A tyrosine at the end of a helix, followed by a glycine and a leucine in a loop, marks this site on a DUF4224 domain-containing protein from Betaproteobacteria. The binder is an antibody Fv. Every structure and binding effect here is computed, not measured.

Target sequence: MSSIRINKEELIELTGKQQTSAQVKWFKQHLNINIACDAKGPILNHAIYSELLKKQYGLIPEAPNAVKRPQVILRN

Starting antibody: VH: EVQLVESGGGLVQPGGSLRLSCAASGFTSSLDTMHWVRQAPGKGLEWVAGILYYDGSSYYADSVKGRFTISADTSKNTAYLQMNSLRAEDTAVYYCARPLLSEIGTFAYWGQGTLVTVSS VL: DIQMTQSPSSLSASVGDRVTITCRASQDVGYKYAWYQQKPGKAPKLLISWDNFLQSGVPSRFSGSGSGTDFTLTISSLQPEDFATYYCQQGRSYPFTFGQGTKVEIK

Computed backbone of the complex, before any changes:
């Protein structure tokens, strides 16, 4: 059980980005979420990230009537 | 520095069982996943199984589903592959692999592999 | 399952040659693909990740291109240490799948 917030060091390792604005862009590009921030940067806990990861790779069916996730575009 | 060391390979008869271990050194996080990828002699790479450390969710290739079980003991930084009902086609070098945290489908760290031979 | 098909299965080349290896996915994988190098008796080594980023310590003569279903790995000027087998791989969805490999041999 790890519902604690993903800390600053973990966010940098996860996204490869040091600046908050670059991290926000990364979350939009790779997970299609508009992540909220506070003074410490993006707000995300481990449990929510794990569920987003499962959805990203097709391991959890999307909920009924969920907004369709756009294609992640990583180049061009 | 991340290092992965597999162990537990060997010769086993068809229908037999074997347990592989993958000892990791370096950082391990609940965000991590661990995977097994195998390579039959003279053949290409086949992803076999993966586990999410956060909740222990595990996933398998169809070729091994129902016969292999991946597990992890995060207190020991070790992942396991329990292989049951082994067949000749399971003969391969088995690698453990750890992905980049940013994308779990991209394997950045690999062990040196352990050979499993299934033969009479 | 997403199938990955590499072409060619093998090639012979000389030091200094430009080498191109292609990979086709059976379904759209976007940019969620990778290229690996493997030498005999060794584990695969990641060369290029999902955004066609060259991994740390990989020479700049390696580059990737493409998205969706068609991808290439290019070695701009082949060096003696580049004779190896190369694999493409999709990381879009389980099960993760690899191409059958391309063996690059010295001519």
């Amino acid at each position: 059980m790890s519902s604690i917030r993903i800390n600053k060091e973990e966010l940098i390792e996860l996204t490869g980005k040091q600046q908050t604005s670059a991290q926000v862009k990364w979350f939009k590009q790779h997970l299609n979420i508009n992540i909220a921030c506070d003074a410490k940067g993006p707000i995300l806990n481990h449990a929510i990230y794990s569920e987003l990861l499962k959805k990203q790779y097709g391991l959890i069916p999307e909920a009924p009537n969920a907004v369709k996730r756009p294609q992640v575009i990583l180049r061009n | 520095e991340v290092q992965l060391v597999e162990s537990g390979g060997g010769l086993v008869q068809p229908g037999g069982s074997l347990r592989l271990s993958c000892a990791a050194s370096g950082f391990t996080s609940s965000l991590d996943t661990m995977h097994w990828v195998r390579q039959a002699p003279g053949k290409g790479l086949e992803w076999v199984a993966g586990i999410l450390y956060y909740d222990g969710s595990s996933y398998y290739a169809d070729s091994v589903k129902g016969r292999f079980t991946i597990s992890a003991d995060t207190s020991k930084n070790t992942a396991y592959l329990q292989m049951n009902s082994l067949r000749a086609e399971d003969t391969a070098v088995y690698y453990c692999a750890r992905p980049l945290l940013s994308e779990i489908g991209t394997f950045a760290y690999w062990g040196q592999g352990t050979l499993v031979t299934v033969s009479s | 399952d997403i199938q990955m098909t590499q072409s060619p299965s093998s090639l012979s080349a000389s030091v200094g040659d430009r080498v191109t290896i292609t990979c086709r996915a059976s379904q759209d994988v976007g940019y969620k693909y990778a290229w690996y190098q493997q030498k005999p008796g060794k584990a695969p080594k990641l060369l290029i990740s999902w955004d066609n980023f060259l991994q740390s310590g990989v020479p700049s003569r390696f580059s990737g291109s493409g998205s969706g279903t068609d991808f290439t790995l290019t070695i701009s000027s082949l060096q003696p240490e580049d004779f190896a087998t190369y694999y493409c791989q999709q990381g879009r969805s389980y099960p993760f799948t690899f191409g059958q490999g391309t063996k690059v041999e010295i001519k």

Numbering is sequential along each chain. Antibody residues are marked heavy-chain or light-chain, and unmarked residues belong to the target.

Heavy-chain Tyr54 in CDR-H2 touches Ser2, His46, Ala47 and Ser50, and heavy-chain Leu101 in CDR-H3 touches Glu13 and Leu14. What is your call on Tyr54 to Val with Leu101 to Arg: keep, cut or indifferent? Keep; predicted binding improves, making this the best design so far. The valine stays against His46 and Ser50, while the arginine forms a salt bridge with Glu13. Charge pairing may help, though the substitutions are not separated.

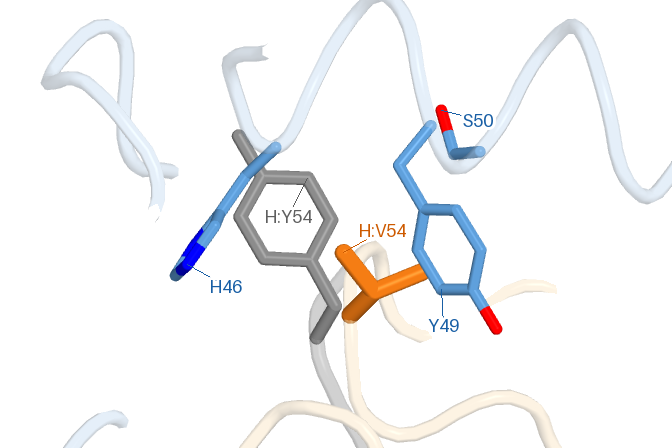
Heavy-chain Tyr54 to Val near His46, Tyr49 and Ser50, with the old side chain gray, the new one orange and target residues blue. Each close-up shows one of several predicted models, with close polar atoms joined by dashes; the discussion ignores those that don't recur across predictions.

Heavy-chain Pro99 has no steady contact, heavy-chain Ile104 meets Leu53 and Tyr57, and light-chain Tyr94 touches Leu59 and shares a backbone hydrogen bond with Tyr57. Are Pro99 to Glu, Ile104 to Pro and Tyr94 to Phe likely to reinforce the interaction? Yes, by prediction, and all are carried forward. The glutamate hydrogen-bonds to Tyr57, the proline adds Gln56, and the phenylalanine lies against Tyr57 and Leu59. Together they probably enclose Tyr57 better.

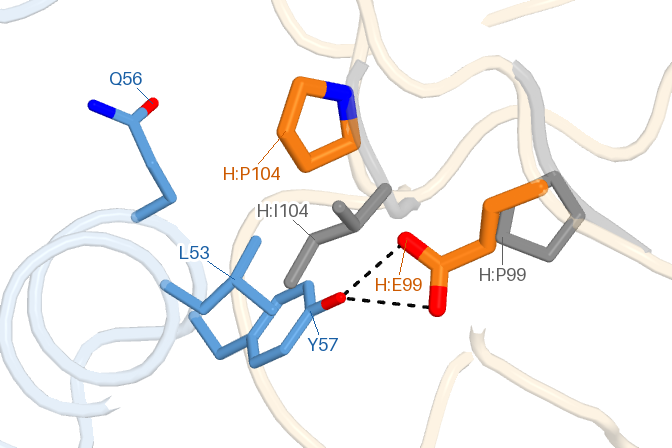
Heavy-chain Ile104 to Pro and Pro99 to Glu beside Leu53, Gln56 and Tyr57.

Heavy-chain Leu31 in CDR-H1 touches Ile6, Leu14 and Tyr49, and heavy-chain Pro104 covers Leu53, Gln56 and Tyr57. Which word describes the predicted consequence of Leu31 to Arg with Pro104 to Ala? Decline, and a large one. The arginine gains a salt bridge to Glu10 but leaves Leu14, and the alanine reaches only Tyr57. Lost nonpolar contact may outweigh the new charge pair.

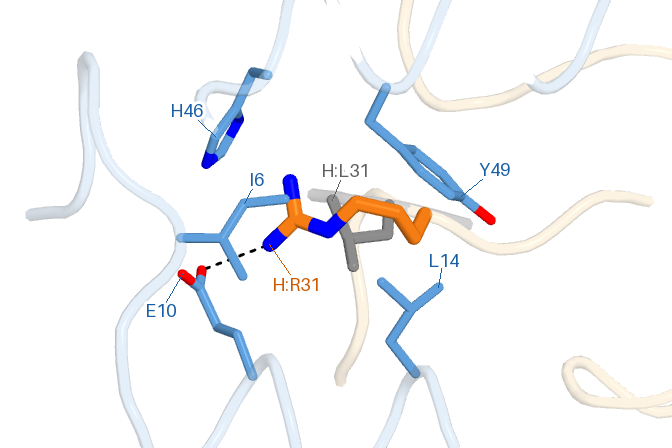
Heavy-chain Leu31 to Arg among Ile6, Glu10, Leu14, His46 and Tyr49.

Heavy-chain Glu103 has no steady partner at this stage. If Glu103 to Asp were the only difference from the best design so far, would binding remain the same? Yes, roughly, by prediction, so the glutamate stays. The aspartate pairs with Arg69 and Arg75, but salt bridges to a loop may be too exposed or mobile to add much.

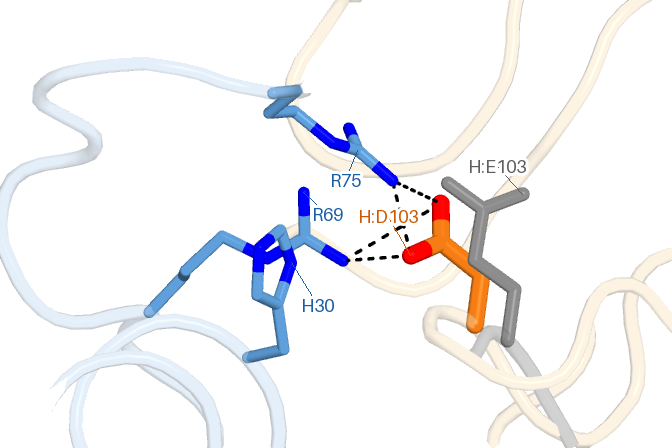
Heavy-chain Glu103 to Asp near His30, Arg69 and Arg75.

Light-chain Phe53 in CDR-L2 makes no lasting contact. Is the Phe53 to Lys mutant a weaker or stronger partner? Stronger, the prediction suggests, and it becomes the best design so far. The lysine has no steady contact either, so nothing local explains the gain. The pose shifts, bringing heavy-chain Leu52 against Leu53 and letting heavy-chain Ser57 hydrogen-bond to Lys54.

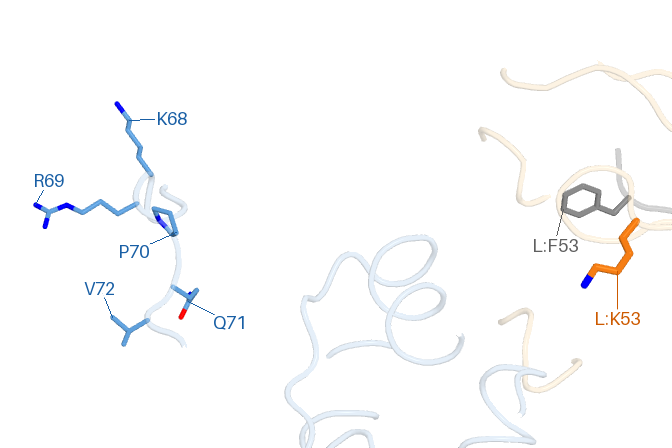
Light-chain Phe53 to Lys with the target stretch from Lys68 to Val72.

Heavy-chain Ser29 grazes Glu10, heavy-chain Ser30 grazes His46, and heavy-chain Tyr53 and Gly56 have no steady contacts. Do Ser29 to Phe, Ser30 to Lys, Tyr53 to Leu and Gly56 to Asp improve binding, or are they a liability? They greatly improve predicted binding, and all are kept. Only the lysine engages the target steadily, forming a salt bridge with Glu10. In the shifted pose, heavy-chain Thr28 hydrogen-bonds to Glu13 and heavy-chain Thr33 to Tyr57. A better fit to the acidic helix is plausible, but no single substitution can take the credit.

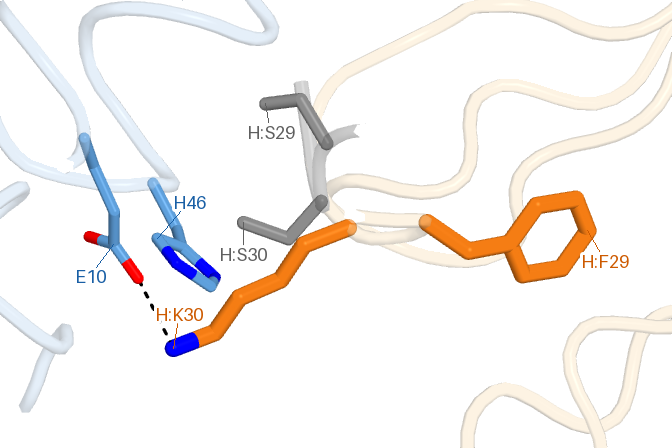
Heavy-chain Ser30 to Lys and Ser29 to Phe near Glu10 and His46.

Heavy-chain Tyr59 touches Leu59, light-chain Tyr31 lies along Val67, Lys68 and Arg69, and light-chain Phe94 meets Tyr57 and Leu59. Would you keep or cut Tyr59 to Ile, Tyr31 to Phe and Phe94 to Val, or be indifferent? Cut; predicted binding worsens sharply. The new phenylalanine moves to His30, and heavy-chain Thr28 loses its bonds to Glu13. The isoleucine and valine retain their partners but may cover them less well than rings do.

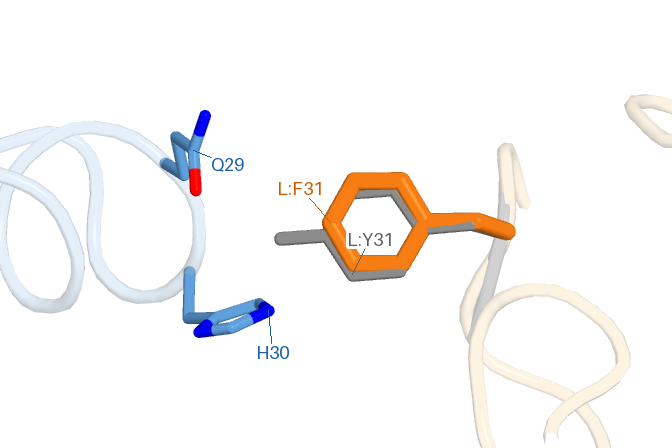
Light-chain Tyr31 to Phe near Gln29 and His30.

Heavy-chain Ser102 sits against Trp26 and His30, and light-chain Phe94 against Tyr57 and Leu59. Is the interaction likely to be reinforced by Ser102 to Asn with Phe94 to Gln? No, it is predicted to be badly undermined. The asparagine turns to Thr15, and heavy-chain Thr28 again releases Glu13. The glutamine keeps the same neighbors, but its polar amide probably suits them less well.

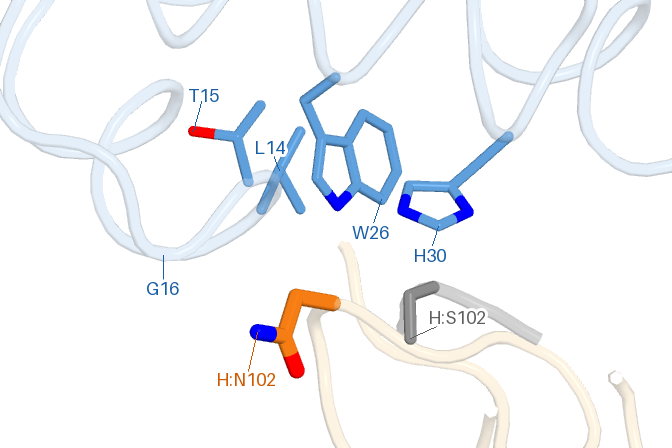
Heavy-chain Ser102 to Asn among Leu14, Thr15, Gly16, Trp26 and His30.

Heavy-chain Leu52 contacts Leu53, Lys54 and Tyr57, heavy-chain Tyr59 contacts Leu59, and light-chain Ser93 brushes Tyr57 and Gly58. What is expected from Leu52 to Tyr, Tyr59 to Gly and Ser93 to Ala? Decline, and a steep one. The new tyrosine trades Tyr57 for Leu59, which the glycine scarcely reaches, while the alanine only skims Tyr57. Redistributing this bulk may be what shifts the pose, which loses the heavy-chain Lys30 bridge to Glu10.

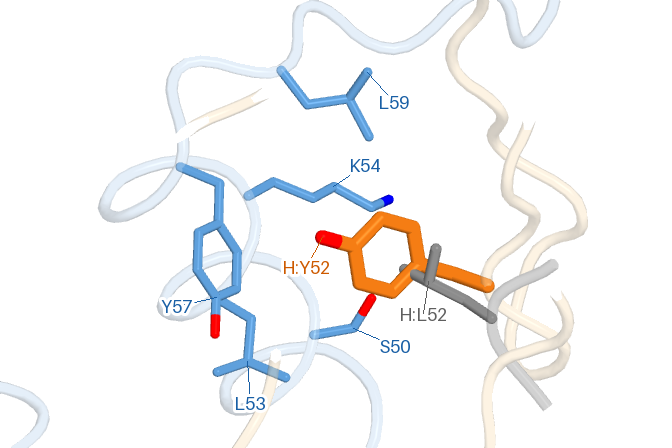
Heavy-chain Leu52 to Tyr near Leu53, Lys54, Tyr57 and Leu59.

Heavy-chain Tyr59 touches Leu59, and heavy-chain Arg101 bridges to Glu13 and touches Leu14. Heavy-chain Gly105 grazes Tyr57, and light-chain Gly91 grazes Gln56. With Tyr59 to Asn, Arg101 to His, Gly105 to Phe and Gly91 to Lys, would binding remain the same? No, it is predicted to decrease greatly. The histidine loses the salt bridge and Leu14, the asparagine stays by Leu59, and the lysine finds no partner. The phenylalanine presses against Gln56 and Tyr57, so crowding may compound the lost charge.

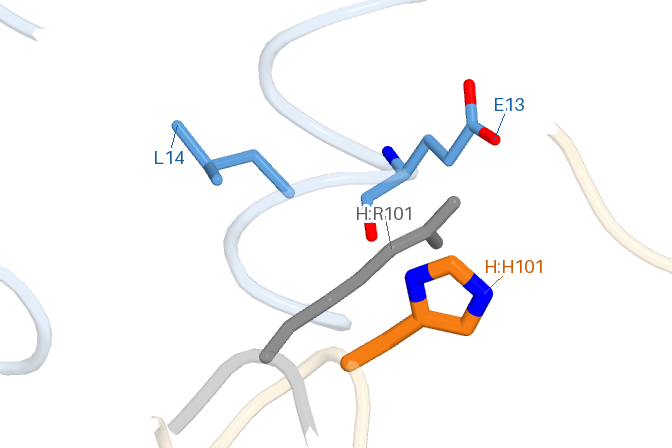
Heavy-chain Arg101 to His beside Glu13 and Leu14.

Heavy-chain Ser102 still rests by Trp26 and His30. Does Ser102 to Tyr alone make a weaker or stronger partner? Weaker, according to the prediction. The ring reaches Thr15, Gly16 and Trp26, but the pose moves, breaking hydrogen bonds from heavy-chain Thr28 to Glu13 and heavy-chain Val54 to His46. The space seems to suit a small residue.

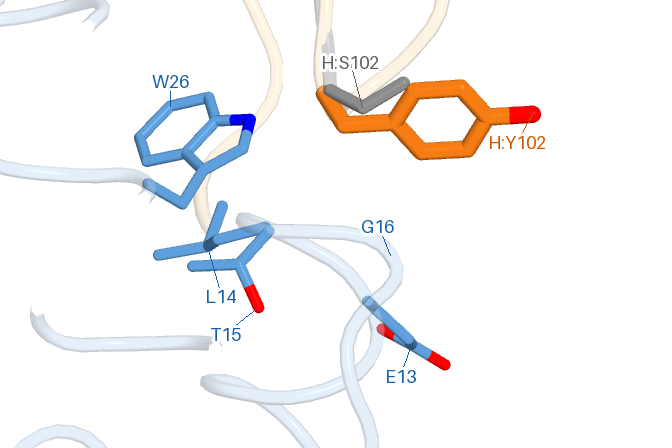
Heavy-chain Ser102 to Tyr near Leu14, Thr15, Gly16 and Trp26.

Light-chain Tyr31 in CDR-L1 lies along Val67, Lys68 and Arg69. Does Tyr31 to Leu improve binding, or is it a liability? Neither; it is about neutral in the prediction and is not adopted. The leucine holds none of those contacts, suggesting that this stretch of the target contributes little.

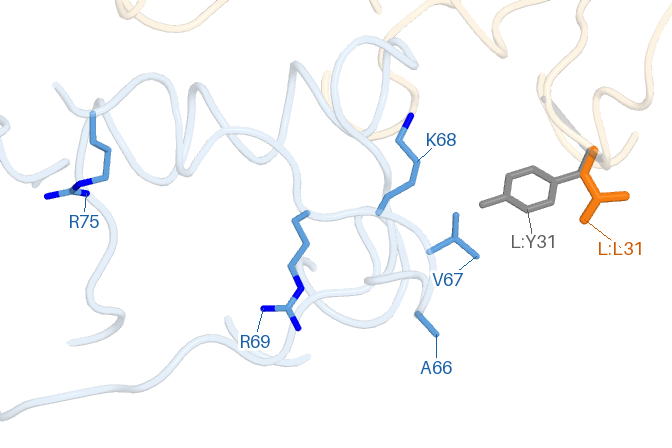
Light-chain Tyr31 to Leu near Val67, Lys68 and Arg69.

Heavy-chain Tyr59 touches Leu59, while heavy-chain Pro104 now nestles among Leu31, Leu53, Gln56 and Tyr57. What is the call on Tyr59 to Phe with Pro104 to Glu: keep, cut or indifferent? Cut; computed binding is far worse. The phenylalanine keeps Leu59 and adds Lys54, but the glutamate retains only Gln56, and heavy-chain Arg101 loses Glu13. Putting a charge in a largely nonpolar pocket is the likelier cause.

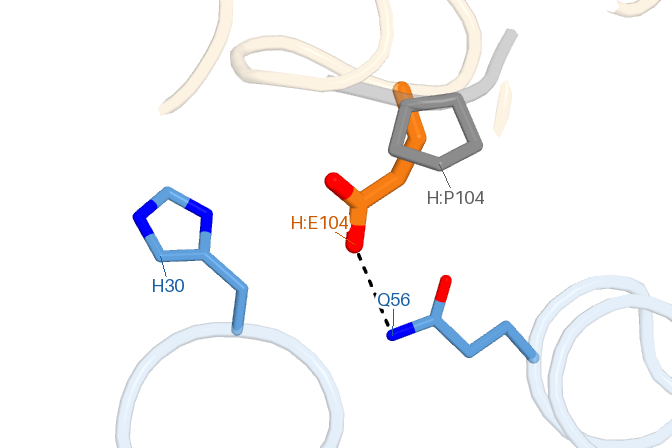
Heavy-chain Pro104 to Glu near His30 and Gln56.

Light-chain Ser93 in CDR-L3 only brushes Tyr57 and Gly58. Is Ser93 to Trp likely to reinforce the interaction? No, predicted binding is left about as is, and the serine stays. The tryptophan leans on Gly58, which has no side chain and probably offers little to grip.

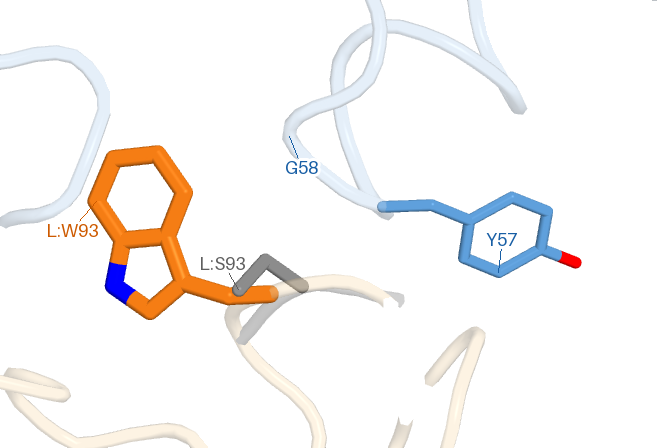
Light-chain Ser93 to Trp beside Tyr57 and Gly58.

Heavy-chain Ser102 adjoins Trp26 and His30, light-chain Lys32 hydrogen-bonds to Gln56, and light-chain Ser93 skims Tyr57 and Gly58. What verdict fits the prediction for Ser102 to Asn, Lys32 to Tyr and Ser93 to Arg? Decline. The tyrosine bonds to the His30 backbone and the arginine meets Gly58. The asparagine again moves to Thr15 as heavy-chain Thr28 loses Glu13, consistent with a need for something small there.

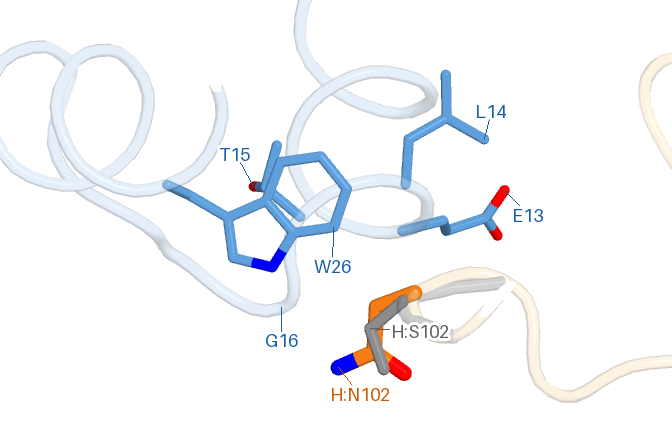
Heavy-chain Ser102 to Asn near Glu13, Leu14, Thr15 and Trp26.

Heavy-chain Leu31 now touches Ile6, and light-chain Asp51 has no steady partner. If Leu31 to Ala and Asp51 to Glu were the only differences, would binding remain the same? No, a large decrease is predicted. The glutamate bonds to Gln29, but the alanine loses Ile6, and heavy-chain Thr28 and Thr33 lose their hydrogen bonds to Glu13 and Tyr57. The leucine may help seat CDR-H1.

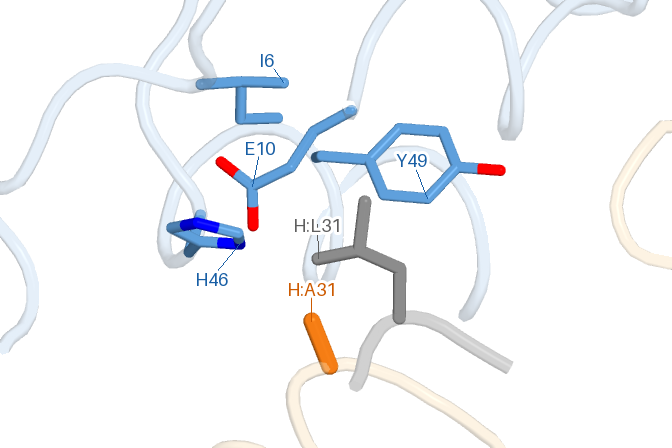
Heavy-chain Leu31 to Ala near Ile6, Glu10, His46 and Tyr49.

Heavy-chain Leu31 touches Ile6, and heavy-chain Val54 fits against His46, Tyr49 and Ser50. Light-chain Lys32 bonds to Gln56, and light-chain Asp51 is unpartnered. Is a mutant with Leu31 to Ile, Val54 to Lys, Lys32 to Gly and Asp51 to Lys weaker or stronger? Much weaker, by prediction. Its placement on the target is too uncertain for contacts to explain why.

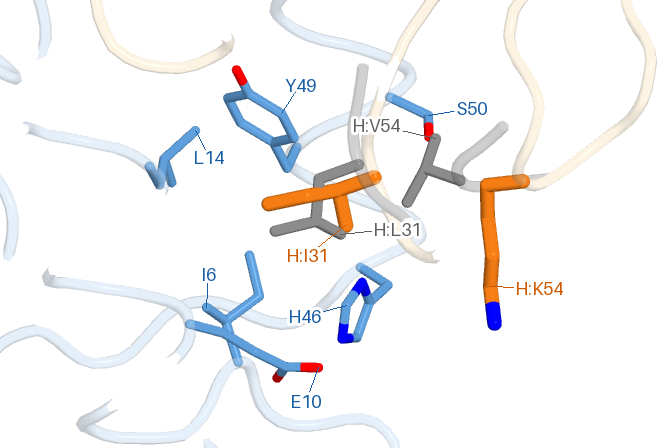
Heavy-chain Leu31 to Ile and Val54 to Lys with Ile6, Glu10, His46, Tyr49 and Ser50.

Heavy-chain Arg101 touches Leu14 and holds Glu13 by both a salt bridge and a hydrogen bond to its backbone. Is Arg101 to Tyr an improvement or a liability? It is a predicted liability. The ring contacts Glu13, Leu14 and Trp26 but makes neither polar link. Since little else changes, those links probably matter more than added surface.

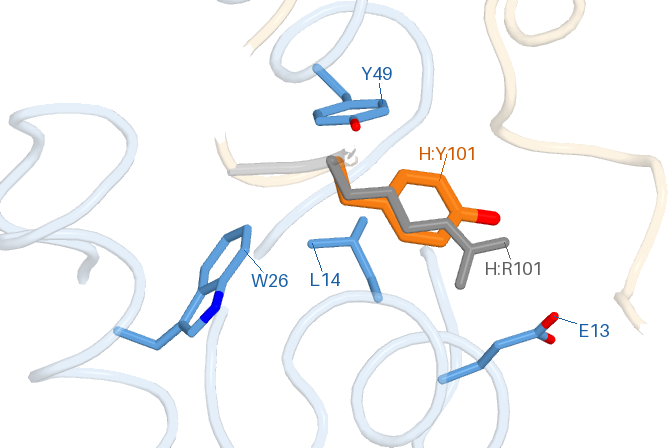
Heavy-chain Arg101 to Tyr among Glu13, Leu14, Trp26 and Tyr49.

The best design overall is the mutant that introduced heavy-chain Phe29, Lys30, Leu53 and Asp56. It also carries heavy-chain Val54, Glu99, Arg101 and Pro104 and light-chain Lys53 and Phe94. It is predicted to bind far better than the starting antibody, with a confidently modelled interface.

Final antibody: VH: EVQLVESGGGLVQPGGSLRLSCAASGFTFKLDTMHWVRQAPGKGLEWVAGILLVDDSSYYADSVKGRFTISADTSKNTAYLQMNSLRAEDTAVYYCARELRSEPGTFAYWGQGTLVTVSS VL: DIQMTQSPSSLSASVGDRVTITCRASQDVGYKYAWYQQKPGKAPKLLISWDNKLQSGVPSRFSGSGSGTDFTLTISSLQPEDFATYYCQQGRSFPFTFGQGTKVEIK

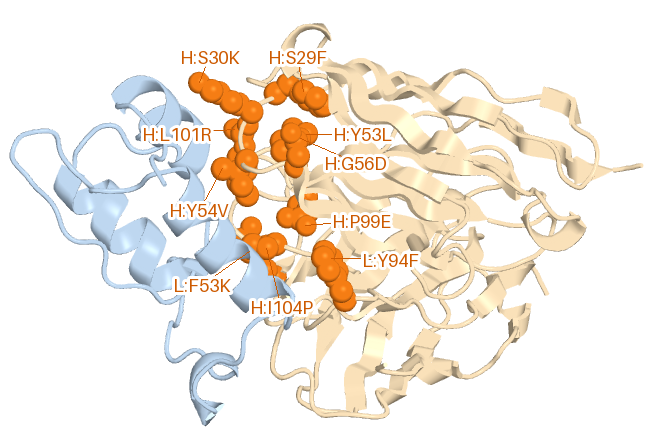
The final complex, with the target pale blue, the binder pale orange and side chains that differ from the start as orange spheres.

The predictions favor a binder that surrounds Tyr57 and its nonpolar neighbors Leu53 and Leu59. Heavy-chain Leu52, Tyr59 and Pro104 and light-chain Phe94 and Phe96 supply nonpolar or aromatic surface, while heavy-chain Thr33 and Glu99 supply hydrogen bonds. At Glu10 and Glu13 they favor long, positive side chains, heavy-chain Lys30 and Arg101, supported by hydrogen bonds from heavy-chain Thr28. Between these patches they favor nonpolar heavy-chain Leu31 by Ile6, compact heavy-chain Val54 by His46 and small heavy-chain Ser102 by Trp26.

They disfavor enlarging heavy-chain Ser102 or removing the charge of heavy-chain Arg101. On the less certain evidence of combined substitutions, they also disfavor shrinking or charging heavy-chain Leu31 or Pro104, and stripping the rings that flank Leu59. Extra contacts with Gly58 or the stretch from Val67 to Arg75 bring little predicted benefit.